Q: The target is an acyl carrier protein from the Terrabacteria group: MVFEKVKEIIAEELGIELDEIKMESDLTDDLGADSLDAIELIMEVESQFDVEIADSEATKIKAVSDIVEYLIAQGK

The starting binder is a nanobody: QLQLVESGGGLVQAGGSMRLSCAASRNVDLPGNGWHRQAPGKQRELVAKIVGDREYYADSVKGRFTISRDNTKNTVYLQMNSLKVEDTAVYYCAAVVYEDDRYYWGQGTQVTVSS

Predicted complex (target, then binder):
Amino acid sequence: MVFEKVKEIIAEELGIELDEIKMESDLTDDLGADSLDAIELIMEVESQFDVEIADSEATKIKAVSDIVEYLIAQGK
Amino acid sequence: QLQLVESGGGLVQAGGSMRLSCAASRNVDLPGNGWHRQAPGKQRELVAKIVGDREYYADSVKGRFTISRDNTKNTVYLQMNSLKVEDTAVYYCAAVVYEDDRYYWGQGTQVTVSS
């Protein structure tokens, strides 16, 4: 499932436990990501899923679900 | 499978209000529900979504639109207030069933805001 892969990436990049990460989690408010964390996270998602996330789409990513839904829409 | 049916669209004057409804054919656990819109000549954009207890909105509609869910009716609503001509679009209800990695779309409902 896409969510399980995304959860593993977030846990590693942010240094947090898998069970802290929920679909509805806000990356900043709930998981403590700053702007550098968000950039690095998006880059790792691009690498692991072999996608390019345009800057206009990247700025819309606020929650874990935004990443998961984007990847599902891309057929991943 | 899952079917989504939008209702509530139509013609409204600028400054007015309108409520859209999206009924699902069955209850699904942990759906991400959202509203998207597509204006003529533009790409479809996310307007609002609800995941768990969290609501997310596009900057262009913050403070004017409210998404809500009634689980007893398997229905998601979009309350649109202070409508502007630029809100004119076809509005689509969407659901993501995260267990299936699948997106489901409604057929769309036209909202036209006249000046």
């Amino acid at each position: 499932m896409v969510f399980e892969k995304v959860k593993e990436i977030i846990a590693e990049e942010l240094g947090i436990e898998l069970d802290e990460i929920k679909m509805e989690s806000d990356l900043t408010d709930d998981l403590g990501a700053d702007s550098l964390d968000a950039i690095e996270l998006i880059m790792e998602v691009e690498s692991q899923f072999d996608v390019e996330i345009a800057d206009s789409e990247a700025t819309k990513i606020k929650a874990v679900s935004d990443i998961v839904e984007y990847l599902i829409a891309q057929g991943k | 499978q899952l079917q989504l049916v939008e209702s509530g669209g139509g013609l409204v004057q600028a400054g007015g209000s309108m409520r859209l409804s999206c009924a699902a054919s069955r209850n699904v656990d942990l759906p991400g529900n959202g509203w998207h819109r597509q204006a003529p000549g533009k790409q479809r954009e996310l307007v609002a979504k609800i995941v768990g207890d969290r609501e997310y909105y596009a900057d262009s509609v913050k403070g004017r639109f409210t998404i809500s869910r009634d689980n007893t009716k398997n229905t998601v609503y979009l309350q649109m207030n202070s409508l502007k001509v630029e809100d004119t679009a076809v509005y689509y209800c969407a659901a993501v069933v995260y267990e299936d990695d699948r997106y489901y779309w409604g057929q769309g409902t036209q909202v036209t805001v006249s000046s």

Where do they meet?

A: All structures and binding effects here are inferred by computation, not observed. Numbering runs sequentially along each chain, without an antibody scheme.

The target site combines hydrophobic residues, including Val2, Met23, Val68 and Ile72, with acidic ones, including Glu24, Asp26, Asp66 and Glu69. The binder reaches it with Lys49, Val51, Arg54 and Tyr56 in its CDR2 loop and Val96, Tyr98, Asp101 and Tyr103 in CDR3.

Q: Take each candidate as a change to the best design so far, judged against that design. Quick check on D100E: gain, loss, or wash?

A: A predicted gain, so it is carried forward. The swap lengthens an acidic CDR3 side chain by one carbon. Neither version keeps steady contact with the target, so the contacts don't explain the gain.

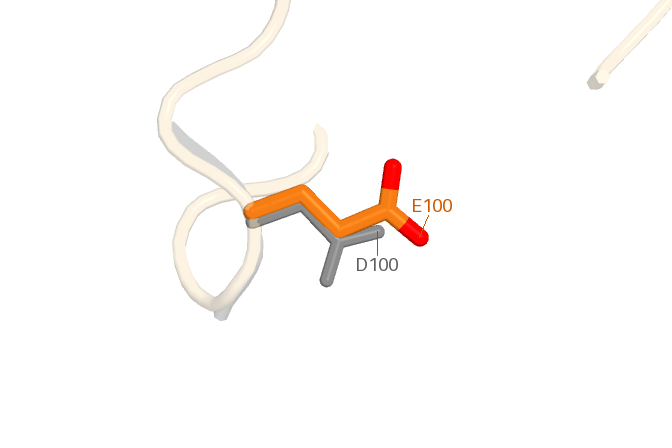
D100E, with the old side chain gray and the new one orange; target residues, blue in other close-ups, are too distant to appear. Each close-up shows one of several predicted models, with close polar atoms joined by dashes; only those that persist from model to model count as bonds in the text.

Q: I need a binder at least as good as the best design so far. Does V96Y clear that bar?

A: No, it is predicted to fall far short. Val96 in CDR3 rests against the target's Glu69, and with tyrosine there the binder cannot be placed reliably. The ring is probably too big for the space.

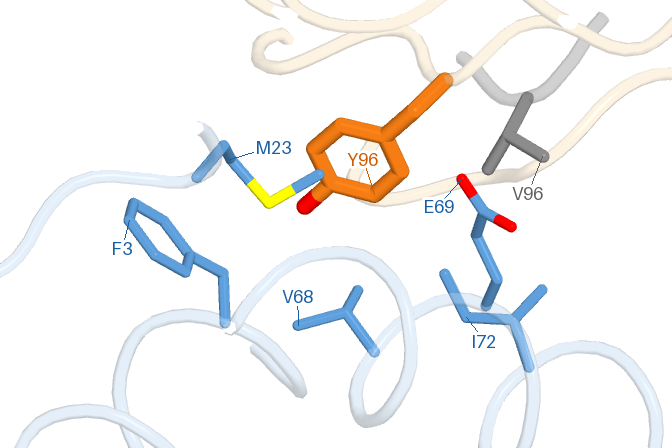
V96Y among target residues including Val68, Glu69 and Ile72.

Q: Do R54H and Y98I together hurt binding?

A: No, predicted binding is essentially unchanged, and the pair is not kept. In CDR2, His54 loses arginine's salt bridge to target Asp30 but stays against target Glu24 and hydrogen-bonds to its backbone. In CDR3, Ile98 keeps target Met23 and reaches Phe3, giving up tyrosine's contacts with Val68 and Glu69.

Elsewhere, binder Pro31 meets target Met23, while binder Asp101 and Tyr103 lose target Ile72 and Ala73, respectively. Gains and losses may cancel, but this candidate cannot separate the swaps.

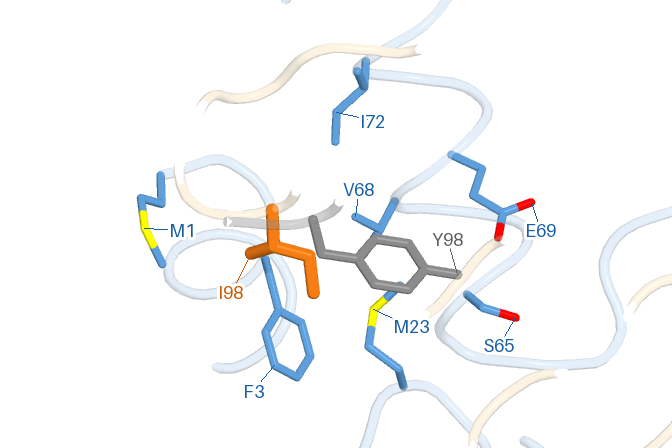
Y98I with target residues including Phe3, Met23, Val68 and Glu69.

Q: How does D101F change binding?

A: It erodes predicted binding. Asp101 in CDR3 lies against the target's Met1, Val2 and Ile72 and hydrogen-bonds to the backbone of Val2. Phenylalanine's side chain cannot make that bond, which may be why this candidate has no well-defined binding arrangement.

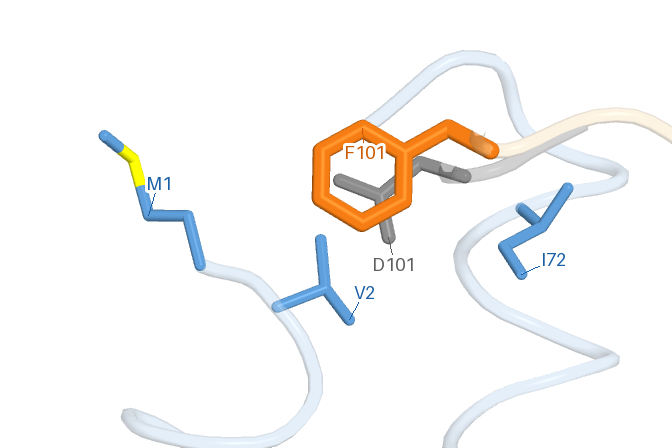
D101F beside target Met1, Val2 and Ile72.

Q: Would Y56T with Y103R bind any differently?

A: Yes, more strongly by prediction, and both are carried forward. In CDR2, Thr56 gives up tyrosine's contact with target Ala63 and its hydrogen bonds to the target backbone at Glu24 and Asp26. In CDR3, Arg103 trades a ring lying across target Glu69, Ile72 and Ala73 for a salt bridge to Glu69.

Binder Arg54 also moves its salt bridge from target Asp30 to Asp26 and settles against Asp26 and Ala63, perhaps using the room Tyr56 leaves. Binder Lys49 loses its hydrogen bond to target Ser65, and binder Asp101 loses target Ile72. Better charge pairing may outweigh those losses, though this candidate alone credits neither swap.

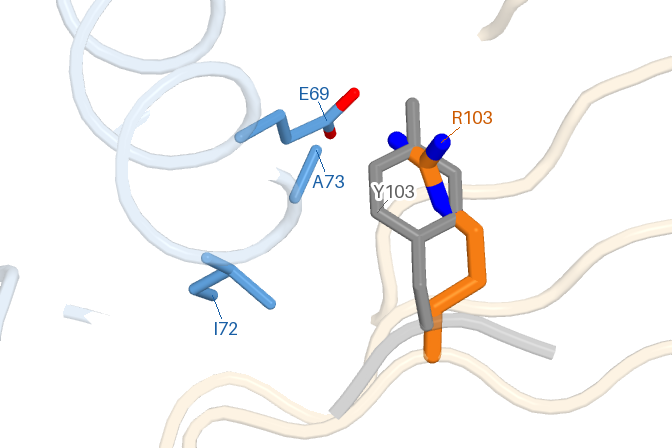
Y103R beside target Glu69, Ile72 and Ala73.

Q: Does Y98I alone raise, lower, or preserve binding?

A: It lowers predicted binding. Isoleucine again touches target Phe3 and Met23, but loses the packing against Val68 and Glu69 and the hydrogen bond to Glu69. Binder Val96 also comes away from that glutamate. Hydrophobic contact alone seems a poor substitute for a ring and hydroxyl. The earlier neutral result includes R54H and a different parent design, either of which could explain the difference.

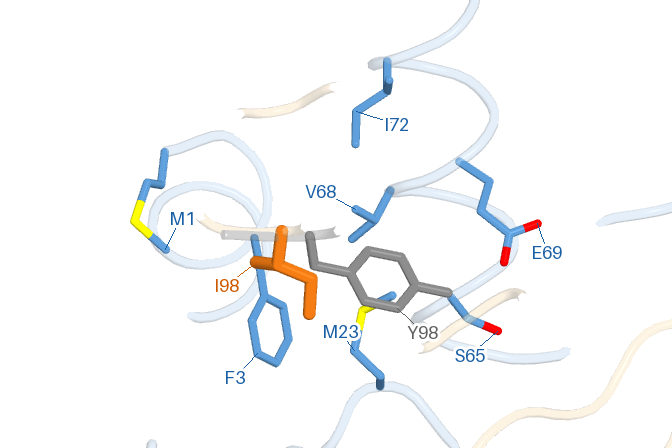
Y98I near target residues including Phe3, Met23 and Glu69.

Q: And Y98K: gain, loss, or wash?

A: A large predicted loss, with no dependable placement on the target. Lysine could in principle pair with target Glu69, but a flexible, charged chain probably cannot replace the ring against hydrophobic Met23 and Val68.

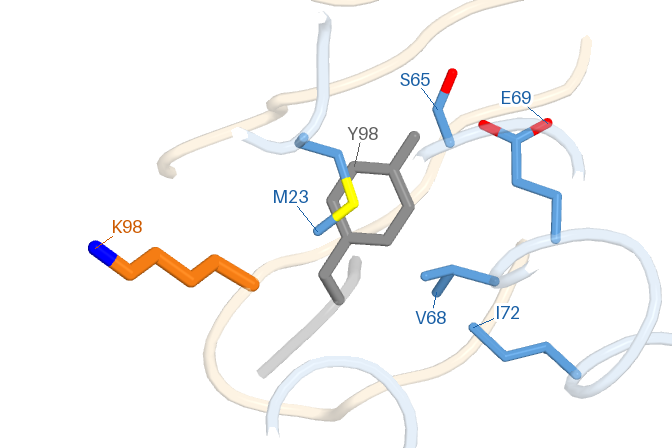
Y98K overlaid on the earlier design's pose, near target Met23, Val68 and Glu69.

Q: Does V51S at least match the best design so far?

A: No, it falls far short in the predictions. Val51 in CDR2 nestles against the target's Met23, Glu24 and Ser65, whereas the serine candidate's position is uncertain. Serine is smaller and polar, so it likely leaves this spot underfilled.

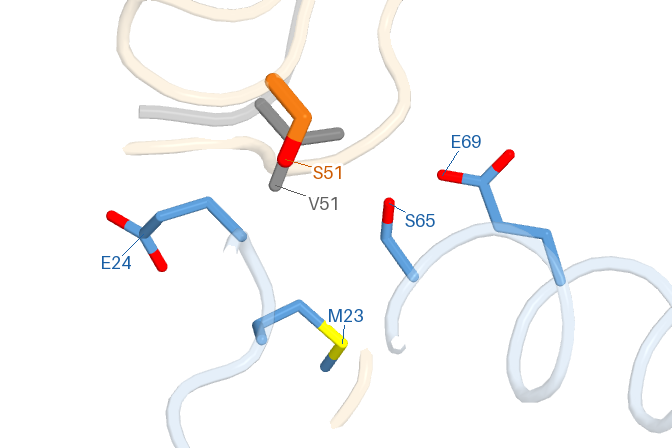
V51S with target Met23, Glu24, Ser65 and Glu69.

Q: Does combining R54N and R103K hurt binding?

A: Yes, it is predicted to hurt. Binder Asn54 touches target Glu24 and hydrogen-bonds to its backbone, but loses Ala63 and the salt bridge to Asp26. Binder Lys103, though still positive, loses the bridge to target Glu69 and only grazes Ile72. Binder Lys49 gains a hydrogen bond to target Ser65 and packing against Glu69, apparently too little to compensate. Either swap, or both, could be responsible.

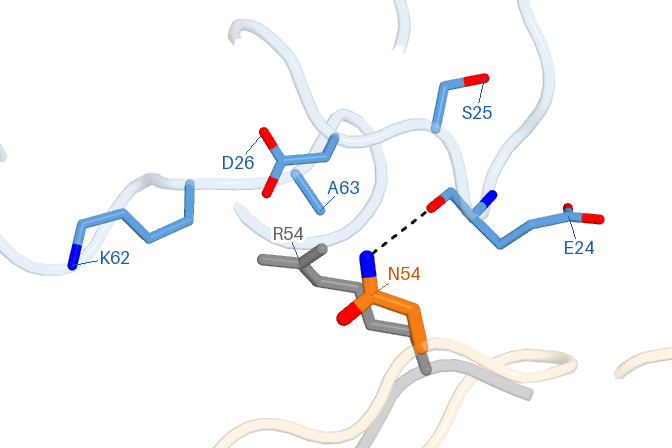
R54N near target residues including Glu24, Asp26 and Ala63.

Q: Briefly, what does G52A do to binding?

A: It boosts predicted binding and is carried forward. Gly52 in CDR2 has no lasting contact with the target, while alanine rests against target Glu24. The added methyl group probably fills a small gap, and it may also make the loop less floppy.

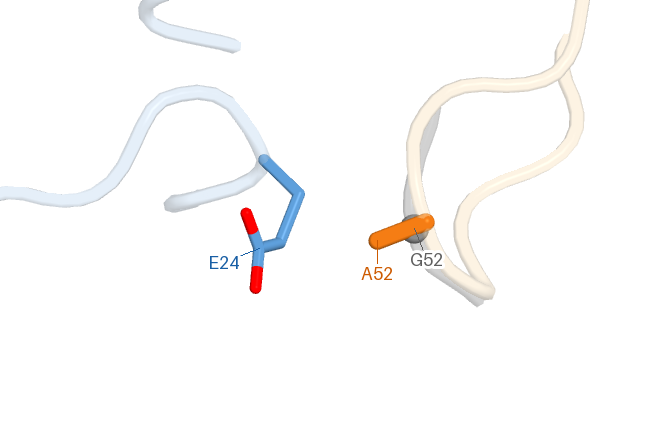
G52A beside target Glu24.

Q: Would Y98H plus E99I bind any differently?

A: Yes, far more weakly by prediction. Before the swaps, binder Tyr98 engages target Met23, Val68 and Glu69, while its CDR3 neighbour Glu99 only brushes target Met1. Afterwards there is no reliable pose to inspect. Losing tyrosine is a plausible cause, given the single swaps there, but E99I may contribute.

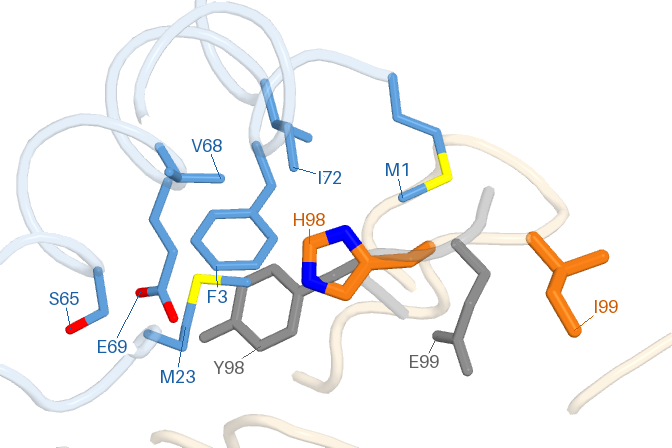
Y98H and E99I overlaid on the earlier design's pose, near target Met1, Met23, Val68 and Glu69.

Q: Does D101M raise, lower, or preserve binding?

A: It lowers predicted binding sharply. Methionine reaches the target's Val2, Val68 and Ile72, but loses Met1 and the hydrogen bond to Val2's backbone. That suggests the precisely placed polar bond is worth more here than extra hydrophobic contact.

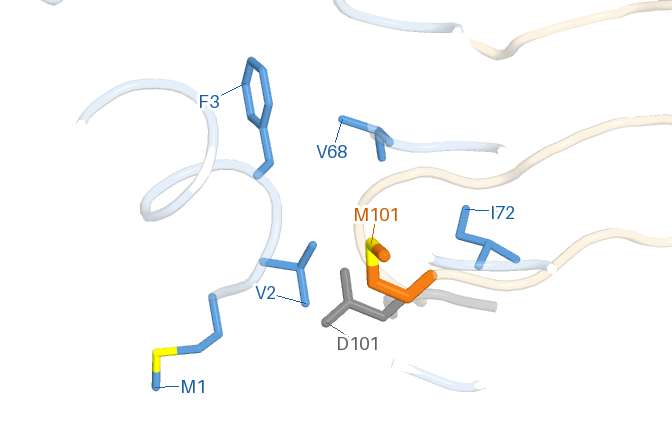
D101M with target residues including Met1, Val2, Val68 and Ile72.

Q: Is A52D a gain, a loss, or a wash?

A: A large predicted loss. Aspartate still lies against target Glu24, as alanine does, but now brings negative charges close together. Repulsion is the likely cost.

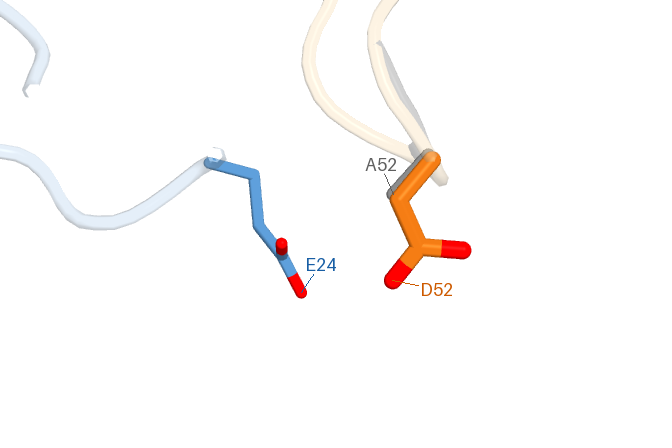
A52D beside target Glu24.

Q: Is the D53R candidate at least as good as the best design so far?

A: No, it is predicted to fall short. Asp53 in CDR2 only skims target Glu24, and arginine finds no steady partner. The contacts don't explain the loss, but adding positive charge near an acidic surface is evidently no guarantee.

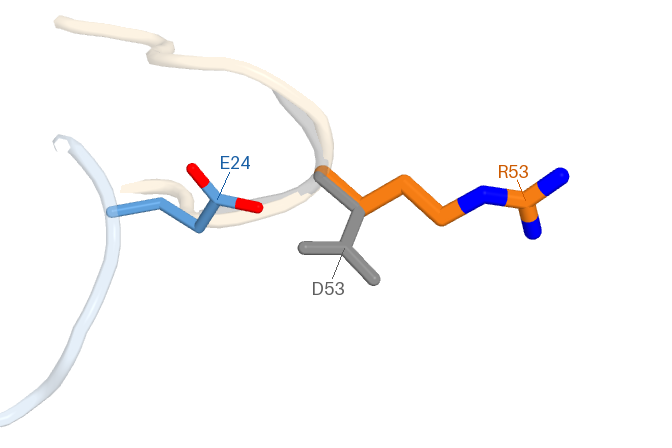
D53R with target Glu24.

Q: Does R103F hurt binding?

A: Yes, predicted binding weakens. In the best design so far, binder Arg103 is now modelled only brushing target Ile72 and Ala73, without a steady salt bridge. Phenylalanine lies against both and against Glu69, and binder Lys49 regains its hydrogen bond to target Ser65. Since closer packing fares worse, arginine's value may lie in longer-range attraction to the acidic surface.

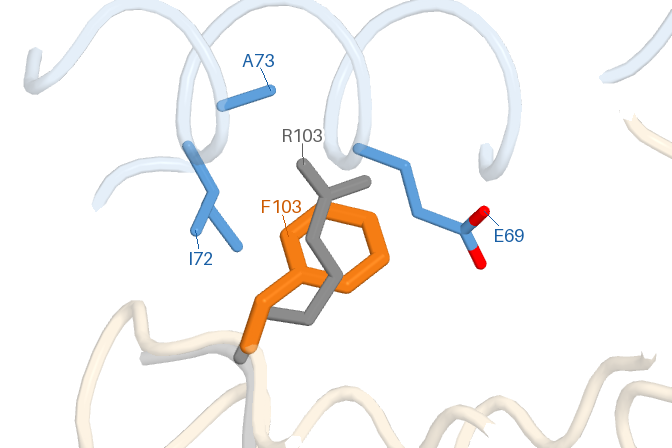
R103F beside target Glu69, Ile72 and Ala73.

Q: How does R103Y change binding?

A: It erodes predicted binding. Restoring the starting tyrosine replaces arginine's light touch with packing across target Glu69, Ile72 and Ala73. This isolates part of the earlier paired swap: arginine is favored over tyrosine in this design, plausibly for its charge. The effect of Y56T alone remains unknown.

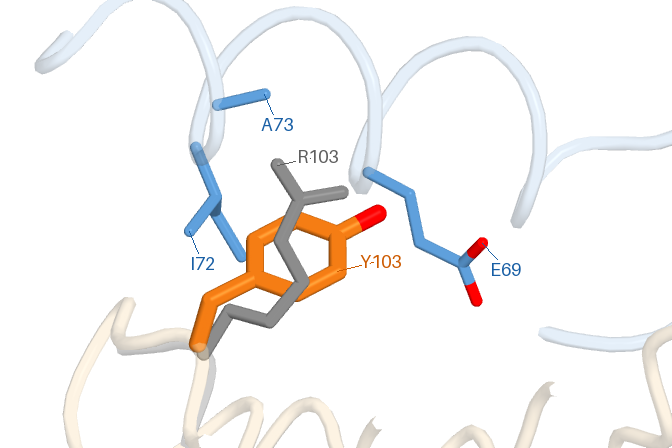
R103Y with target Glu69, Ile72 and Ala73.

Q: Would V96Y, made on the present design, change binding?

A: Yes, it is expected to bind far more weakly. Valine's contact with target Glu69 again gives way to an uncertain pose. The intervening swaps seem to have made no room for a ring.

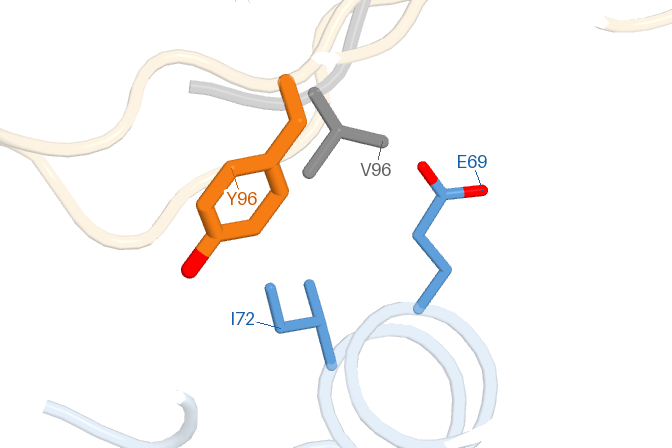
V96Y overlaid on the earlier design's pose, beside target Glu69 and Ile72.

Q: Does R54I raise, lower, or preserve binding?

A: It greatly lowers predicted binding. Isoleucine keeps contact with target Glu24 but loses Ala63 and Asp26, salt bridge included. Binder Val51 also loses target Ser65. A short, branched hydrocarbon offers neither arginine's reach and charge nor the backbone hydrogen bond that histidine and asparagine make, which may explain the size of the drop.

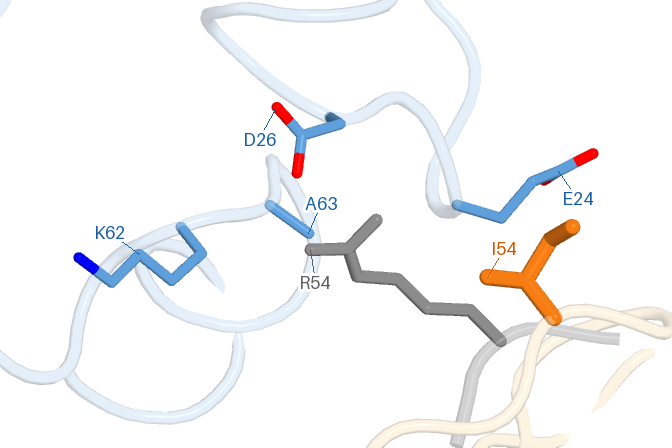
R54I with target Glu24, Asp26, Lys62 and Ala63.

Q: Quick check on D101V: gain, loss, or wash?

A: A large predicted loss. Aspartate sits against target Met1 and Val2, whereas the valine candidate has no trustworthy placement. Valine is close to aspartate in size, so the missing polar group is a likelier cause than bulk, consistent with phenylalanine and methionine here.

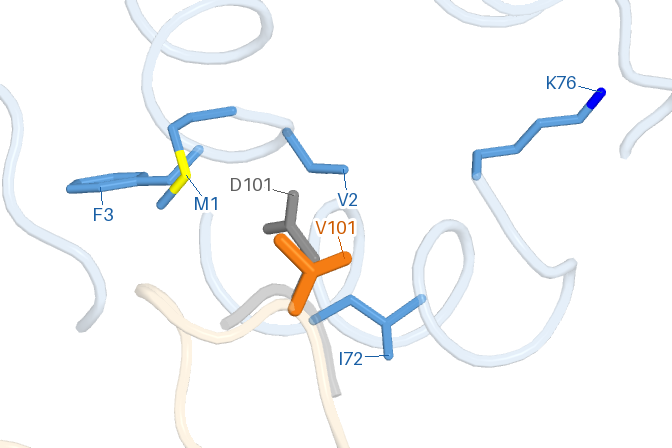
D101V near target residues including Met1, Val2 and Ile72.

Q: Which design comes out best overall?

A: The one carrying G52A, Y56T, D100E and Y103R. It is predicted to bind far better than the start, and its interface is modelled with confidence.

Its sequence is: QLQLVESGGGLVQAGGSMRLSCAASRNVDLPGNGWHRQAPGKQRELVAKIVADRETYADSVKGRFTISRDNTKNTVYLQMNSLKVEDTAVYYCAAVVYEEDRRYWGQGTQVTVSS

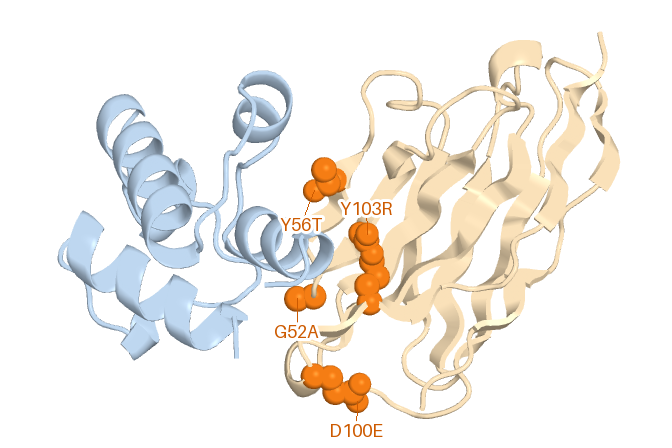
The final complex, with the target pale blue, the binder pale orange and side chains that differ from the start as orange spheres.

Q: What does this target want from a binder?

A: The predictions favor well-placed positive charges around a closely fitted centre. In CDR2, that means Arg54 pairing with target Asp26, alongside Lys49, never varied here, bridging to target Asp66 and Glu69. In CDR3, they prefer arginine at 103 to an aromatic ring.

They favor compact nonpolar side chains at binder Val51, Ala52 and Val96. They also favor Tyr98, whose ring covers target Met23 and Val68 while it hydrogen-bonds to Glu69, and binder Asp101, which bonds to the backbone of target Val2. Glutamate is preferred at binder position 100, for reasons the contacts don't show.

On the binder, they argue against serine at 51, negative charge at 52, arginine at 53, a bulky ring at 96, replacing Tyr98, and hydrophobic substitutes for Arg54 or Asp101.